The target was a bacterial DUF2185 domain-containing protein.

Target sequence: MKIIEENKNKSAITTKYVVNNNSIIVSVFYDEDGDWQFFGKEEVSEEDAIVVSIQEMIDIDKSLVNLPDLKEGESAYRKNKESIWLIRK

Starting antibody Fv, with heavy (H:) and light (L:) chains each numbered sequentially: VH: EVQLVQSGAEVKKPGASVKVSCKASGYTSINYQAHWVRQAPGQGLEWIGYINLYSRSTTYRRKFQGRVTMTADTSTSTVYMELSSLRSEDTAVYYCARTFSLPLISEYFDYWGQGTLVTVSS VL: DVQVTQSPSSLSASVGDRVTITCRSSQSVLDSNGNNQLSWYLHKPGKAPQLLIYEASKRFSGVPDRFSGSGSGTDFTLTISSLQPEDFATYYCQQRLGRLYTFGQGTKVEIK

Co-folded model of the target and the binder:
């Protein structure tokens, strides 16, 4: 699944650090249930999670449109906002 | 603090259906999987499946595919498991259990309901 | 499908004994992050299961240090260094592979 092909109104998960603190998104998961999750460099706990839409995520970071095609259970990572996305198997 | 409270014991005849509920208290769900696990008399724990409370995505063990349906009502923090076409082999204690479904957090069943005895007999 | 086999199926022991239970998976449970998706549970009749160990070797909060887990990939061990009266129960390993969760058949630890 490419994020540009996803339903923009579909809910996704990110963290308060990405939404509130402008943390750069460096890890993206297309999880086993077919849900998108977006993380910065911070360690994550249950209480840090925030629900957003795919459109809200793209509005926060437009470089997400460059994410590779991910199969369920795959993730992509990058060093910084200028780096290419690499698939983690 | 999280508590999972299940519906009471049920007695059913072969061919009937049963619907077991599991109500969570102490928080609202954001990204939890509600799992169902059963134990028949003299047997071990058997995983049935889960529902993702956030996306409503379900996964069932192949053995139960076509006979089990899991649903959720987020307004009441309640999940349901319905098992149809009951057989005597379905006599068991049914547990609901929870895990938090984030890839950066370890997955384990940290909260369990008290169990619901379902008896299937003629 | 992944198969999970525990050994032994049951054992008799006395308070103070060292108990070792093994769990073998037909496929590796090591995930892409280097974590073994294997947990150990204690189960007593009439009670809900209780988590002991997660990620093969990490003790859950409040679990006594006499419980330890080890192993990687396909072969795992739960050790109780000095059995206590409250430890007589059935023990289950549980693995996750993708969307599928599988319990071992259980090991019943009985008082002698």
């Amino acid at each position: 699944m490419k994020i540009i092909e996803e339903n923009k109104n579909k809910s996704a998960i990110t963290t308060k650090y990405v939404v509130n603190n402008n943390s750069i998104i460096v890890s993206v998961f297309y999880d086993e249930d077919g849900d998108w999750q977006f993380f910065g460099k911070e360690e994550v706990s249950e209480e840090d999670a925030i629900v957003v839409s795919i459109q809200e995520m793209i509005d926060i970071d437009k470089s997400l449109v460059n994410l590779p095609d991910l199969k369920e259970g795959e993730s992509a990572y990058r060093k910084n906002k200028e780096s290419i996305w690499l698939i983690r198997k | 603090e999280v508590q999972l409270v299940q519906s009471g014991a049920e007695v059913k005849k072969p061919g009937a259906s049963v619907k077991v509920s599991c109500k969570a208290s102490g928080y609202t769900s954001i990204n939890y999987q509600a799992h169902w696990v059963r134990q028949a008399p003299g047997q071990g724990l058997e995983w049935i499946g889960y529902i993702n409370l956030y996306s409503r995505s379900t996964t069932y063990r192949r053995k139960f595919q076509g006979r089990v349906t899991m649903t959720a009502d987020t307004s009441t923090s309640t999940v349901y498991m319905e098992l149809s076409s009951l057989r005597s082999e379905d006599t068991a204690v049914y547990y609901c259990a929870r895990t938090f479904s984030l890839p950066l957090i370890s997955e384990y069943f940290d909260y369990w309901g008290q169990g619901t005895l379902v008896t299937v007999s003629s | 499908d992944v198969q999970v086999t525990q050994s032994p199926s049951s054992l008799s022991a006395s308070v103070g004994d060292r108990v070792t239970i093994t769990c073998r998976s037909s496929q590796s449970v090591l995930d892409s992050n280097g974590n073994n998706q294997l947990s150990w549970y204690l189960h007593k009749p009439g009670k809900a299961p209780q988590l002991l160990i997660y990620e093969a070797s990490k003790r859950f909060s409040g679990v006594p240090d006499r419980f330890s887990g080890s192993g990687s990939g396909t072969d795992f061990t739960l050790t109780i260094s000095s059995l206590q009266p409250e430890d007589f129960a059935t023990y289950y390993c549980q693995q996750r592979l993708g969307r599928l969760y599988t319990f071992g058949q259980g090991t019943k630890v009985e008082i002698k």

All structures and binding effects described here were predicted by computation, and none was measured.

The first mutant, H:p.Phe100Ser, ranked about level with the starting design. In CDR-H3, a ring resting against target Glu46 gave way to a serine hydrogen-bonded to it. Other contacts with Glu46 and target Asp35 appeared, while H:Gln33 lost its bond to target Asp33. The start remained the running best.

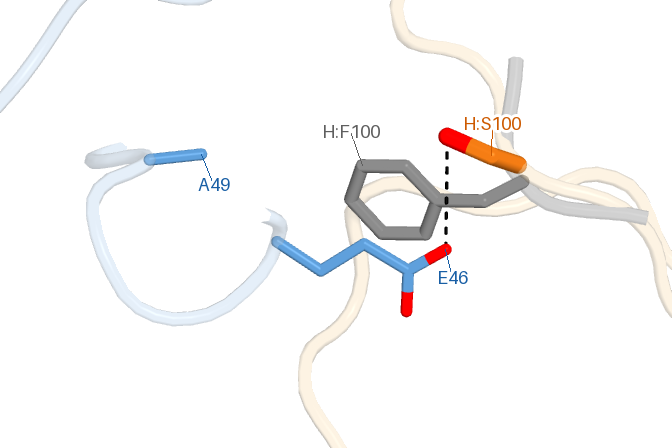
H:p.Phe100Ser beside target Glu46 and Ala49, with the old side chain gray, the new one orange and target residues blue. Dashes in these pictures mark polar contacts in a single prediction; the text follows the consensus of the predictions, so the two can differ.

Combining H:p.Tyr54Arg with L:p.Gly98Ala was strongly disfavored by the calculation. H:Tyr54 in CDR-H2 had lain against target Ile13 and Asp35, whereas L:Gly98 in CDR-L3 had only grazed target Glu32. The mutant could not be placed reliably on the target. Lost aromatic packing was a plausible cause, but neither swap was isolated.

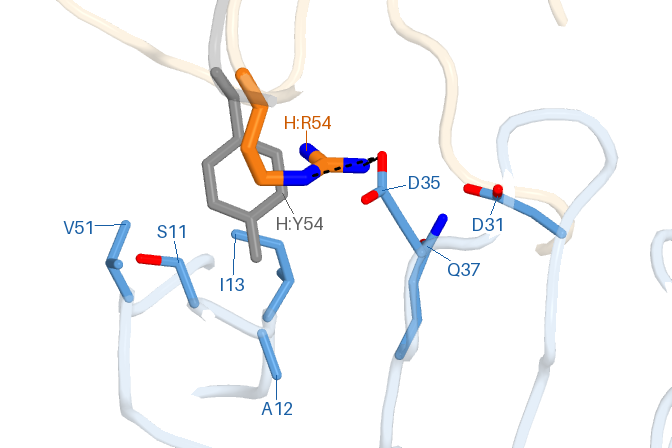
H:p.Tyr54Arg among target residues including Ile13, Asp35 and Val51.

H:p.Thr59Ile with L:p.Arg96Gly ranked far worse than the running best. The original residues, in CDR-H2 and CDR-L3, had made only marginal contact with target Asp33 and Glu32, respectively. No dependable complex emerged, and those slight contacts did not explain so large a drop.

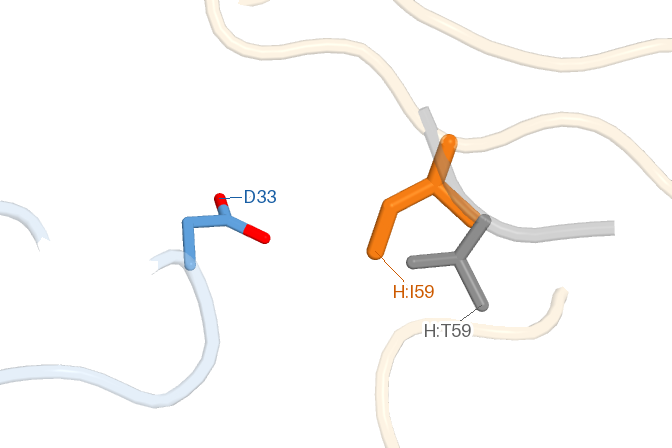
H:p.Thr59Ile near target Asp33.

H:p.Pro103Lys was predicted to boost binding and became the running best. This CDR-H3 proline had packed against target Phe29, Gln37 and Phe39. Lysine exchanged the Phe39 contact for one with target Asp31, formed a salt bridge with target Glu32 and made a backbone hydrogen bond to Gln37. Its positive charge probably suited this acidic patch, and unlike proline it offered a backbone NH.

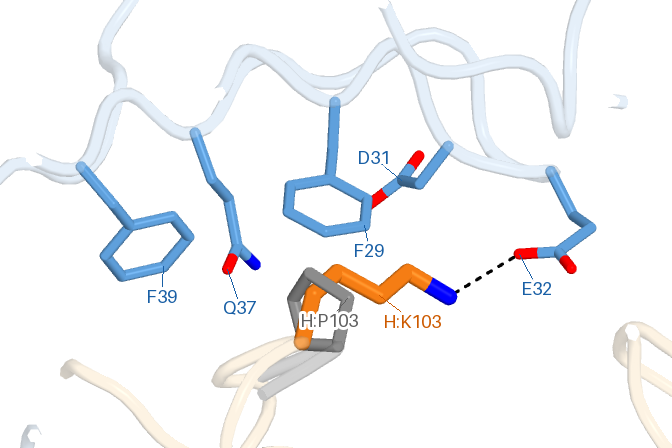
H:p.Pro103Lys with target Phe29, Asp31, Glu32, Gln37 and Phe39.

The mutant carrying H:p.Ser55Thr and H:p.Leu104Gly was expected to be a much weaker binder. In CDR-H2, threonine touched target Asp35 without keeping serine's hydrogen bond. In CDR-H3, glycine gave up leucine's packing against target Phe29 and Phe39, although neighboring residues reached Phe39. Either loss could have contributed, and both swaps were dropped.

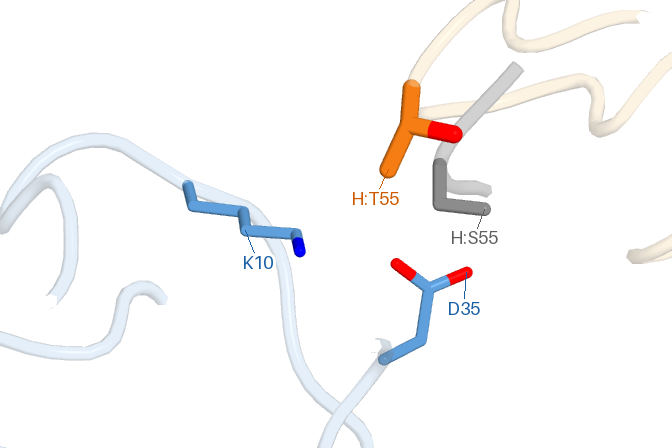
H:p.Ser55Thr near target Lys10 and Asp35.

H:p.Tyr50Phe ranked worse and was not kept. The CDR-H2 tyrosine had both packed against and hydrogen-bonded to target Asp33, which phenylalanine scarcely reached. H:Asn31 also lost a bond to the backbone of target Glu46. Because the swap removed only a hydroxyl, that group's bond to the carboxylate appeared to matter.

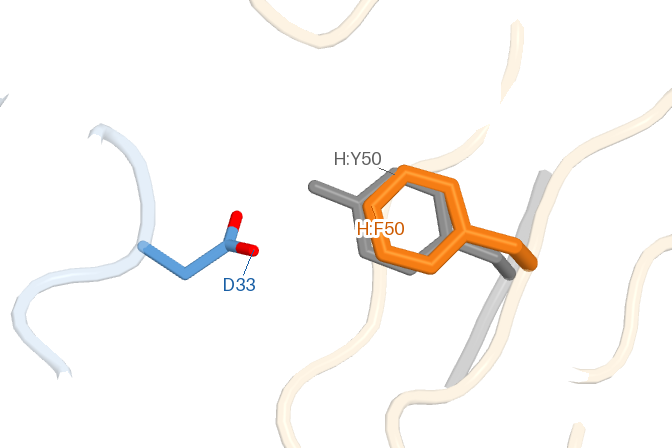
H:p.Tyr50Phe beside target Asp33.

H:p.Phe100Ser, now made alongside H:Lys103, ranked far better and became the running best. Serine lay against target Glu46, as phenylalanine had. Elsewhere, H:Leu104 reached target Val44 and L:Ser32 bonded to the backbone of target Gly73, while H:Thr59 lost a bond to target Asp33. Given the swap's earlier neutral result, the smaller residue may have helped the loop settle only once lysine had replaced proline.

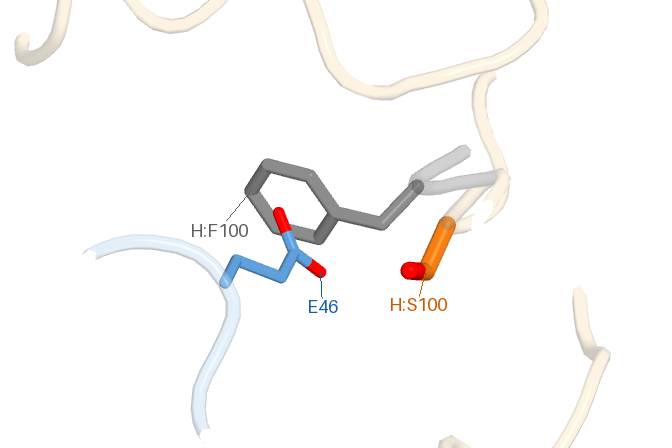
H:p.Phe100Ser beside target Glu46.

H:p.Ile105Thr was predicted to diminish binding and was set aside. The CDR-H3 isoleucine had covered target Ser45 and Glu46, whereas the smaller, more polar threonine merely brushed target Val44. The bond from L:Ser32 to target Gly73 also disappeared. The reduced packing apparently lacked adequate compensation.

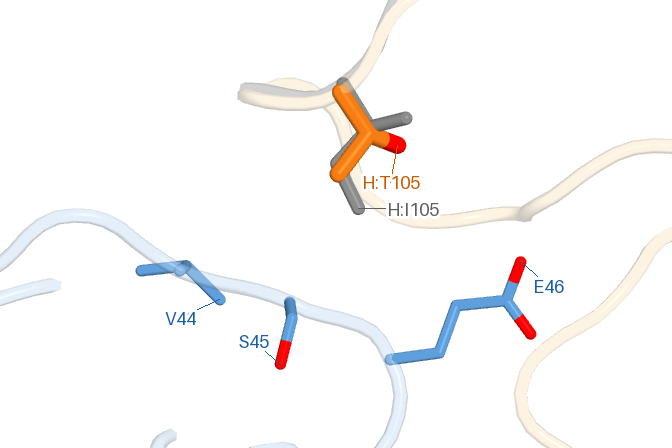
H:p.Ile105Thr with target Val44, Ser45 and Glu46.

Pairing H:p.Ile105Lys with L:p.Ser32Tyr left the ranking essentially unchanged. Lysine lost isoleucine's packing, and the salt bridge from H:Arg98 to target Glu46 broke, though other contacts with Glu46 formed. In CDR-L1, tyrosine replaced serine's hydrogen bond with packing against target Gly73 and Glu74. Gains may have offset losses, and neither swap was carried forward.

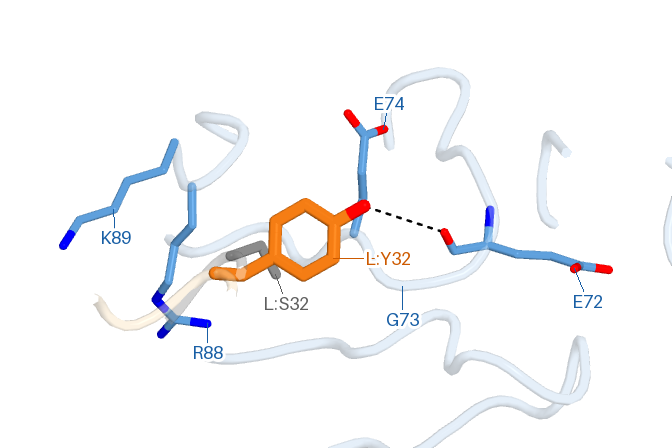
L:p.Ser32Tyr with target Glu72, Gly73, Glu74, Arg88 and Lys89.

H:p.Leu104Lys was neither favored nor disfavored by the calculation, so leucine stayed. Lysine lost the contact with target Val44 but still lay against target Phe29 and Phe39. Its long aliphatic stem presumably stood in for leucine on these rings.

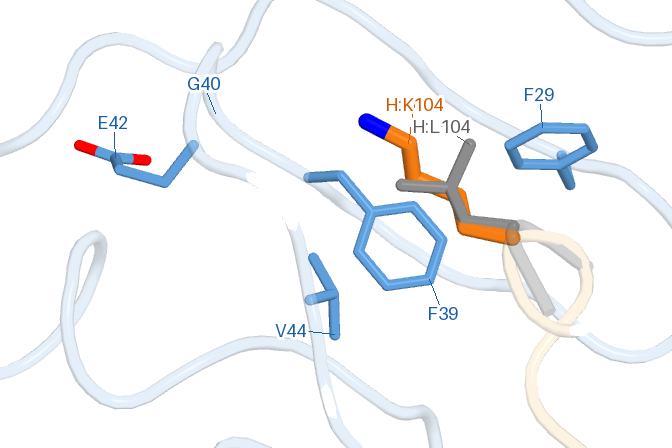
H:p.Leu104Lys with target Phe29, Phe39, Gly40, Glu42 and Val44.

Together, H:p.Leu104His and L:p.Asn33Ile were predicted to diminish binding sharply. Histidine retained target Phe29 and Phe39 and lost Val44, just as the tolerated lysine had. In CDR-L1, isoleucine gave up asparagine's faint contacts with target Phe29, Ser75 and Arg88. These changes did not account for the size of the penalty or show which swap caused it.

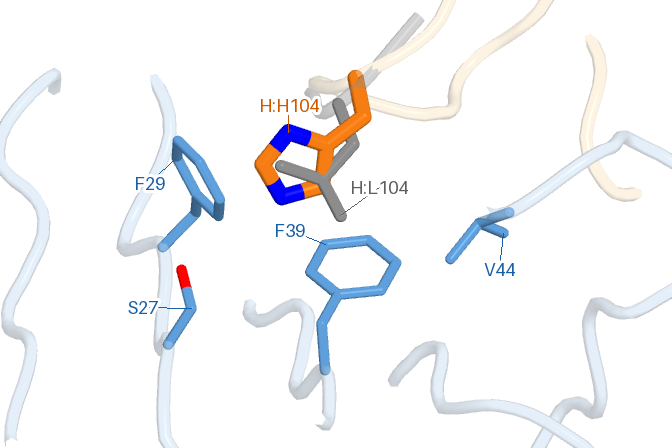
H:p.Leu104His with target Ser27, Phe29, Phe39 and Val44.

The mutant combining H:p.Asn31Phe and H:p.Tyr54Phe was expected to be a stronger binder and became the running best. In CDR-H1, asparagine had touched target Ala49 and bonded to the backbone of target Glu46, whereas phenylalanine spread across target Ile13, Ala49, Ile50 and Val51. H:Phe54 kept tyrosine's packing against target Ser11, Ala12, Ile13, Asp35 and Val51 but lost its hydrogen bond to Asp31. Fuller coverage of this largely hydrophobic patch was a likely explanation, although the credit belonged to the pair.

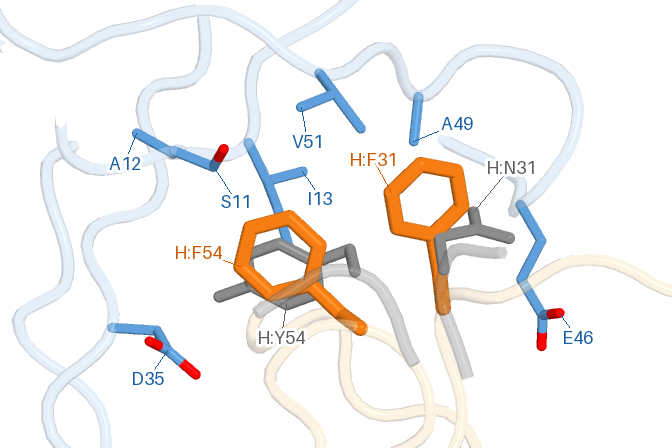
H:p.Tyr54Phe and H:p.Asn31Phe among target residues including Ile13, Asp35, Ala49 and Val51.

L:p.Arg99Asn ranked on a par with the running best and was not adopted. Both side chains rested against target Glu32 from CDR-L3, suggesting that a positive charge was dispensable here. Meanwhile, L:Ser32 shifted from target Glu74 to Arg88 and Lys89, and L:Asn33 lost a bond to target Ser75.

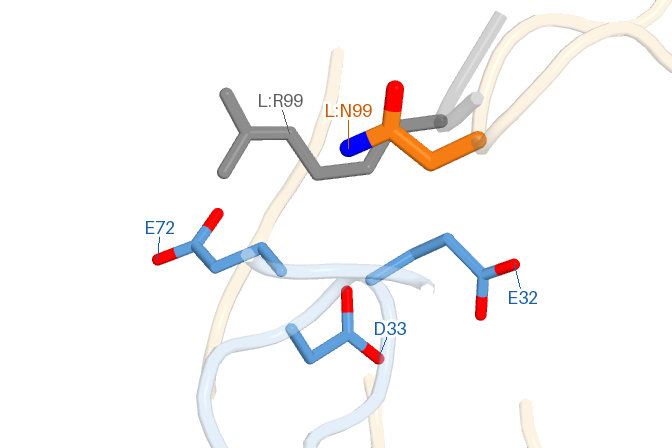
L:p.Arg99Asn with target Glu32, Asp33 and Glu72.

For L:p.Gly34Trp, predicted binding was about the same, and glycine was retained. This CDR-L1 position had only skimmed target Lys89, and tryptophan found no lasting partner. Extra bulk at this edge of the interface seemed to offer nothing.

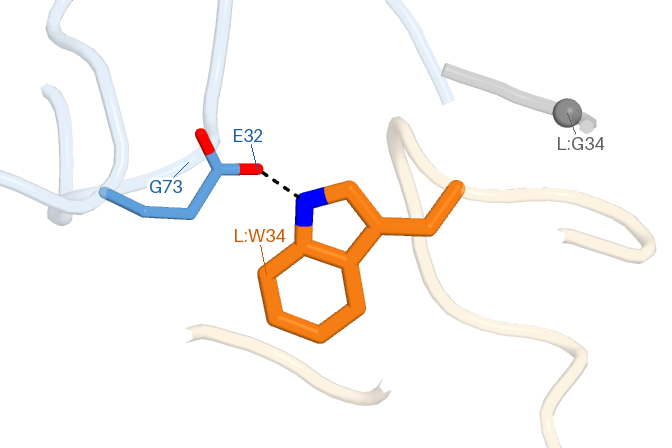
L:p.Gly34Trp near target Glu32 and Gly73, with the old binder superimposed on the new pose.

H:p.Gln33Arg made little difference to the ranking and was not kept. In CDR-H1, a hydrogen bond to target Asp33 became a salt bridge. However, H:Asp110 came close to target Glu46, and repulsion between these like charges may have canceled any benefit.

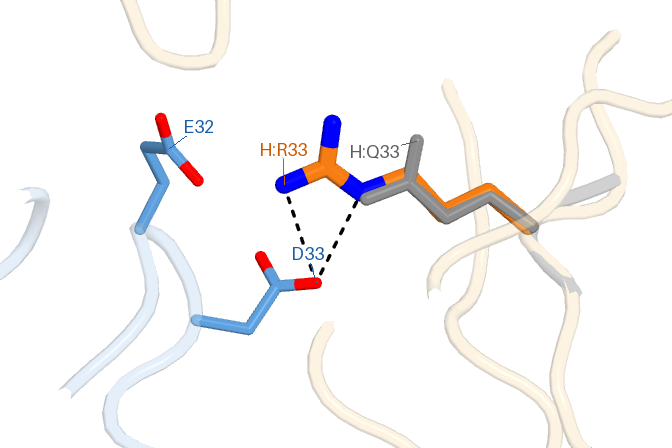
H:p.Gln33Arg beside target Glu32 and Asp33.

H:p.Tyr27Arg ranked about equal to the running best, which stayed unchanged. The CDR-H1 tyrosine had lain against target Glu47 and bonded to its backbone. Arginine made no persistent contact, and H:Ser100 lost a hydrogen bond to target Glu46, so these interactions appeared to contribute little.

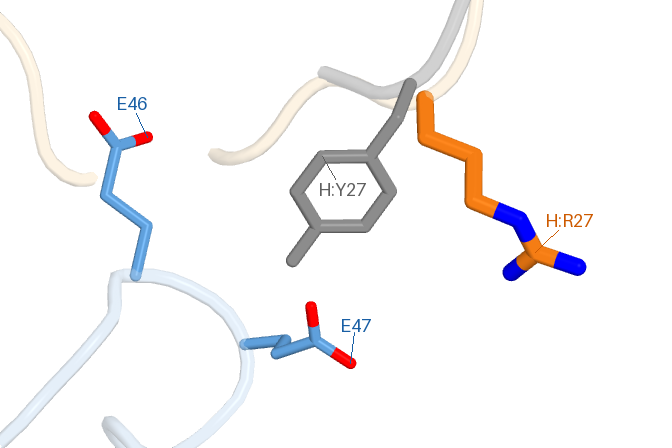
H:p.Tyr27Arg near target Glu46 and Glu47.

The best design overall carried H:p.Asn31Phe, H:p.Tyr54Phe, H:p.Phe100Ser and H:p.Pro103Lys. It ranked far better than the start, and its interface was predicted with confidence.

Final sequence: VH: EVQLVQSGAEVKKPGASVKVSCKASGYTSIFYQAHWVRQAPGQGLEWIGYINLFSRSTTYRRKFQGRVTMTADTSTSTVYMELSSLRSEDTAVYYCARTSSLKLISEYFDYWGQGTLVTVSS VL: DVQVTQSPSSLSASVGDRVTITCRSSQSVLDSNGNNQLSWYLHKPGKAPQLLIYEASKRFSGVPDRFSGSGSGTDFTLTISSLQPEDFATYYCQQRLGRLYTFGQGTKVEIK

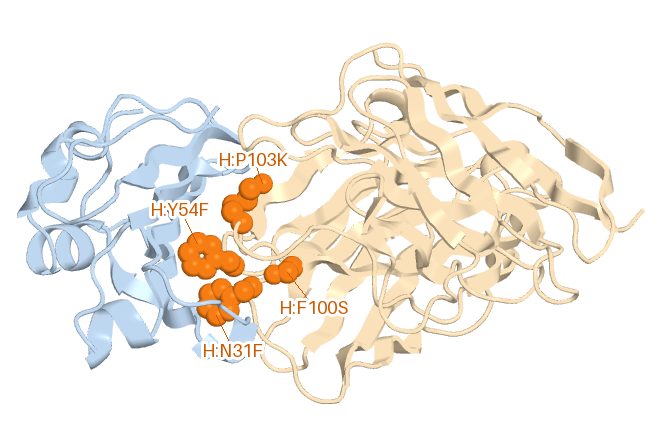
The whole final complex, with the target pale blue, the binder pale orange and side chains differing from the start as orange spheres.

Overall, the predictions favored an interface carried mainly by the heavy chain. In CDR-H3, they preferred H:Lys103 reaching target Glu32 and Gln37 and, in its presence, the small H:Ser100 beside target Glu46. An aliphatic stretch at H:104, from leucine or lysine, suited target Phe29 and Phe39, and isoleucine was preferred to threonine at H:105. The aromatic pair H:Phe31 and H:Phe54 covered the patch around target Ile13 and Val51. Target Asp33 was best met by the hydroxyl of H:Tyr50, accompanied by hydrogen bonds from H:Gln33 and H:Asn52, while H:Ser55 bonded to target Asp35.

The predictions argued against removing the H:Tyr50 hydroxyl. On evidence from paired swaps only, they also cautioned against arginine at H:54, glycine or histidine at H:104 and glycine at L:96, along with the swaps that accompanied them. Adding arginine at H:27 or H:33, or bulk at L:34, brought no predicted gain.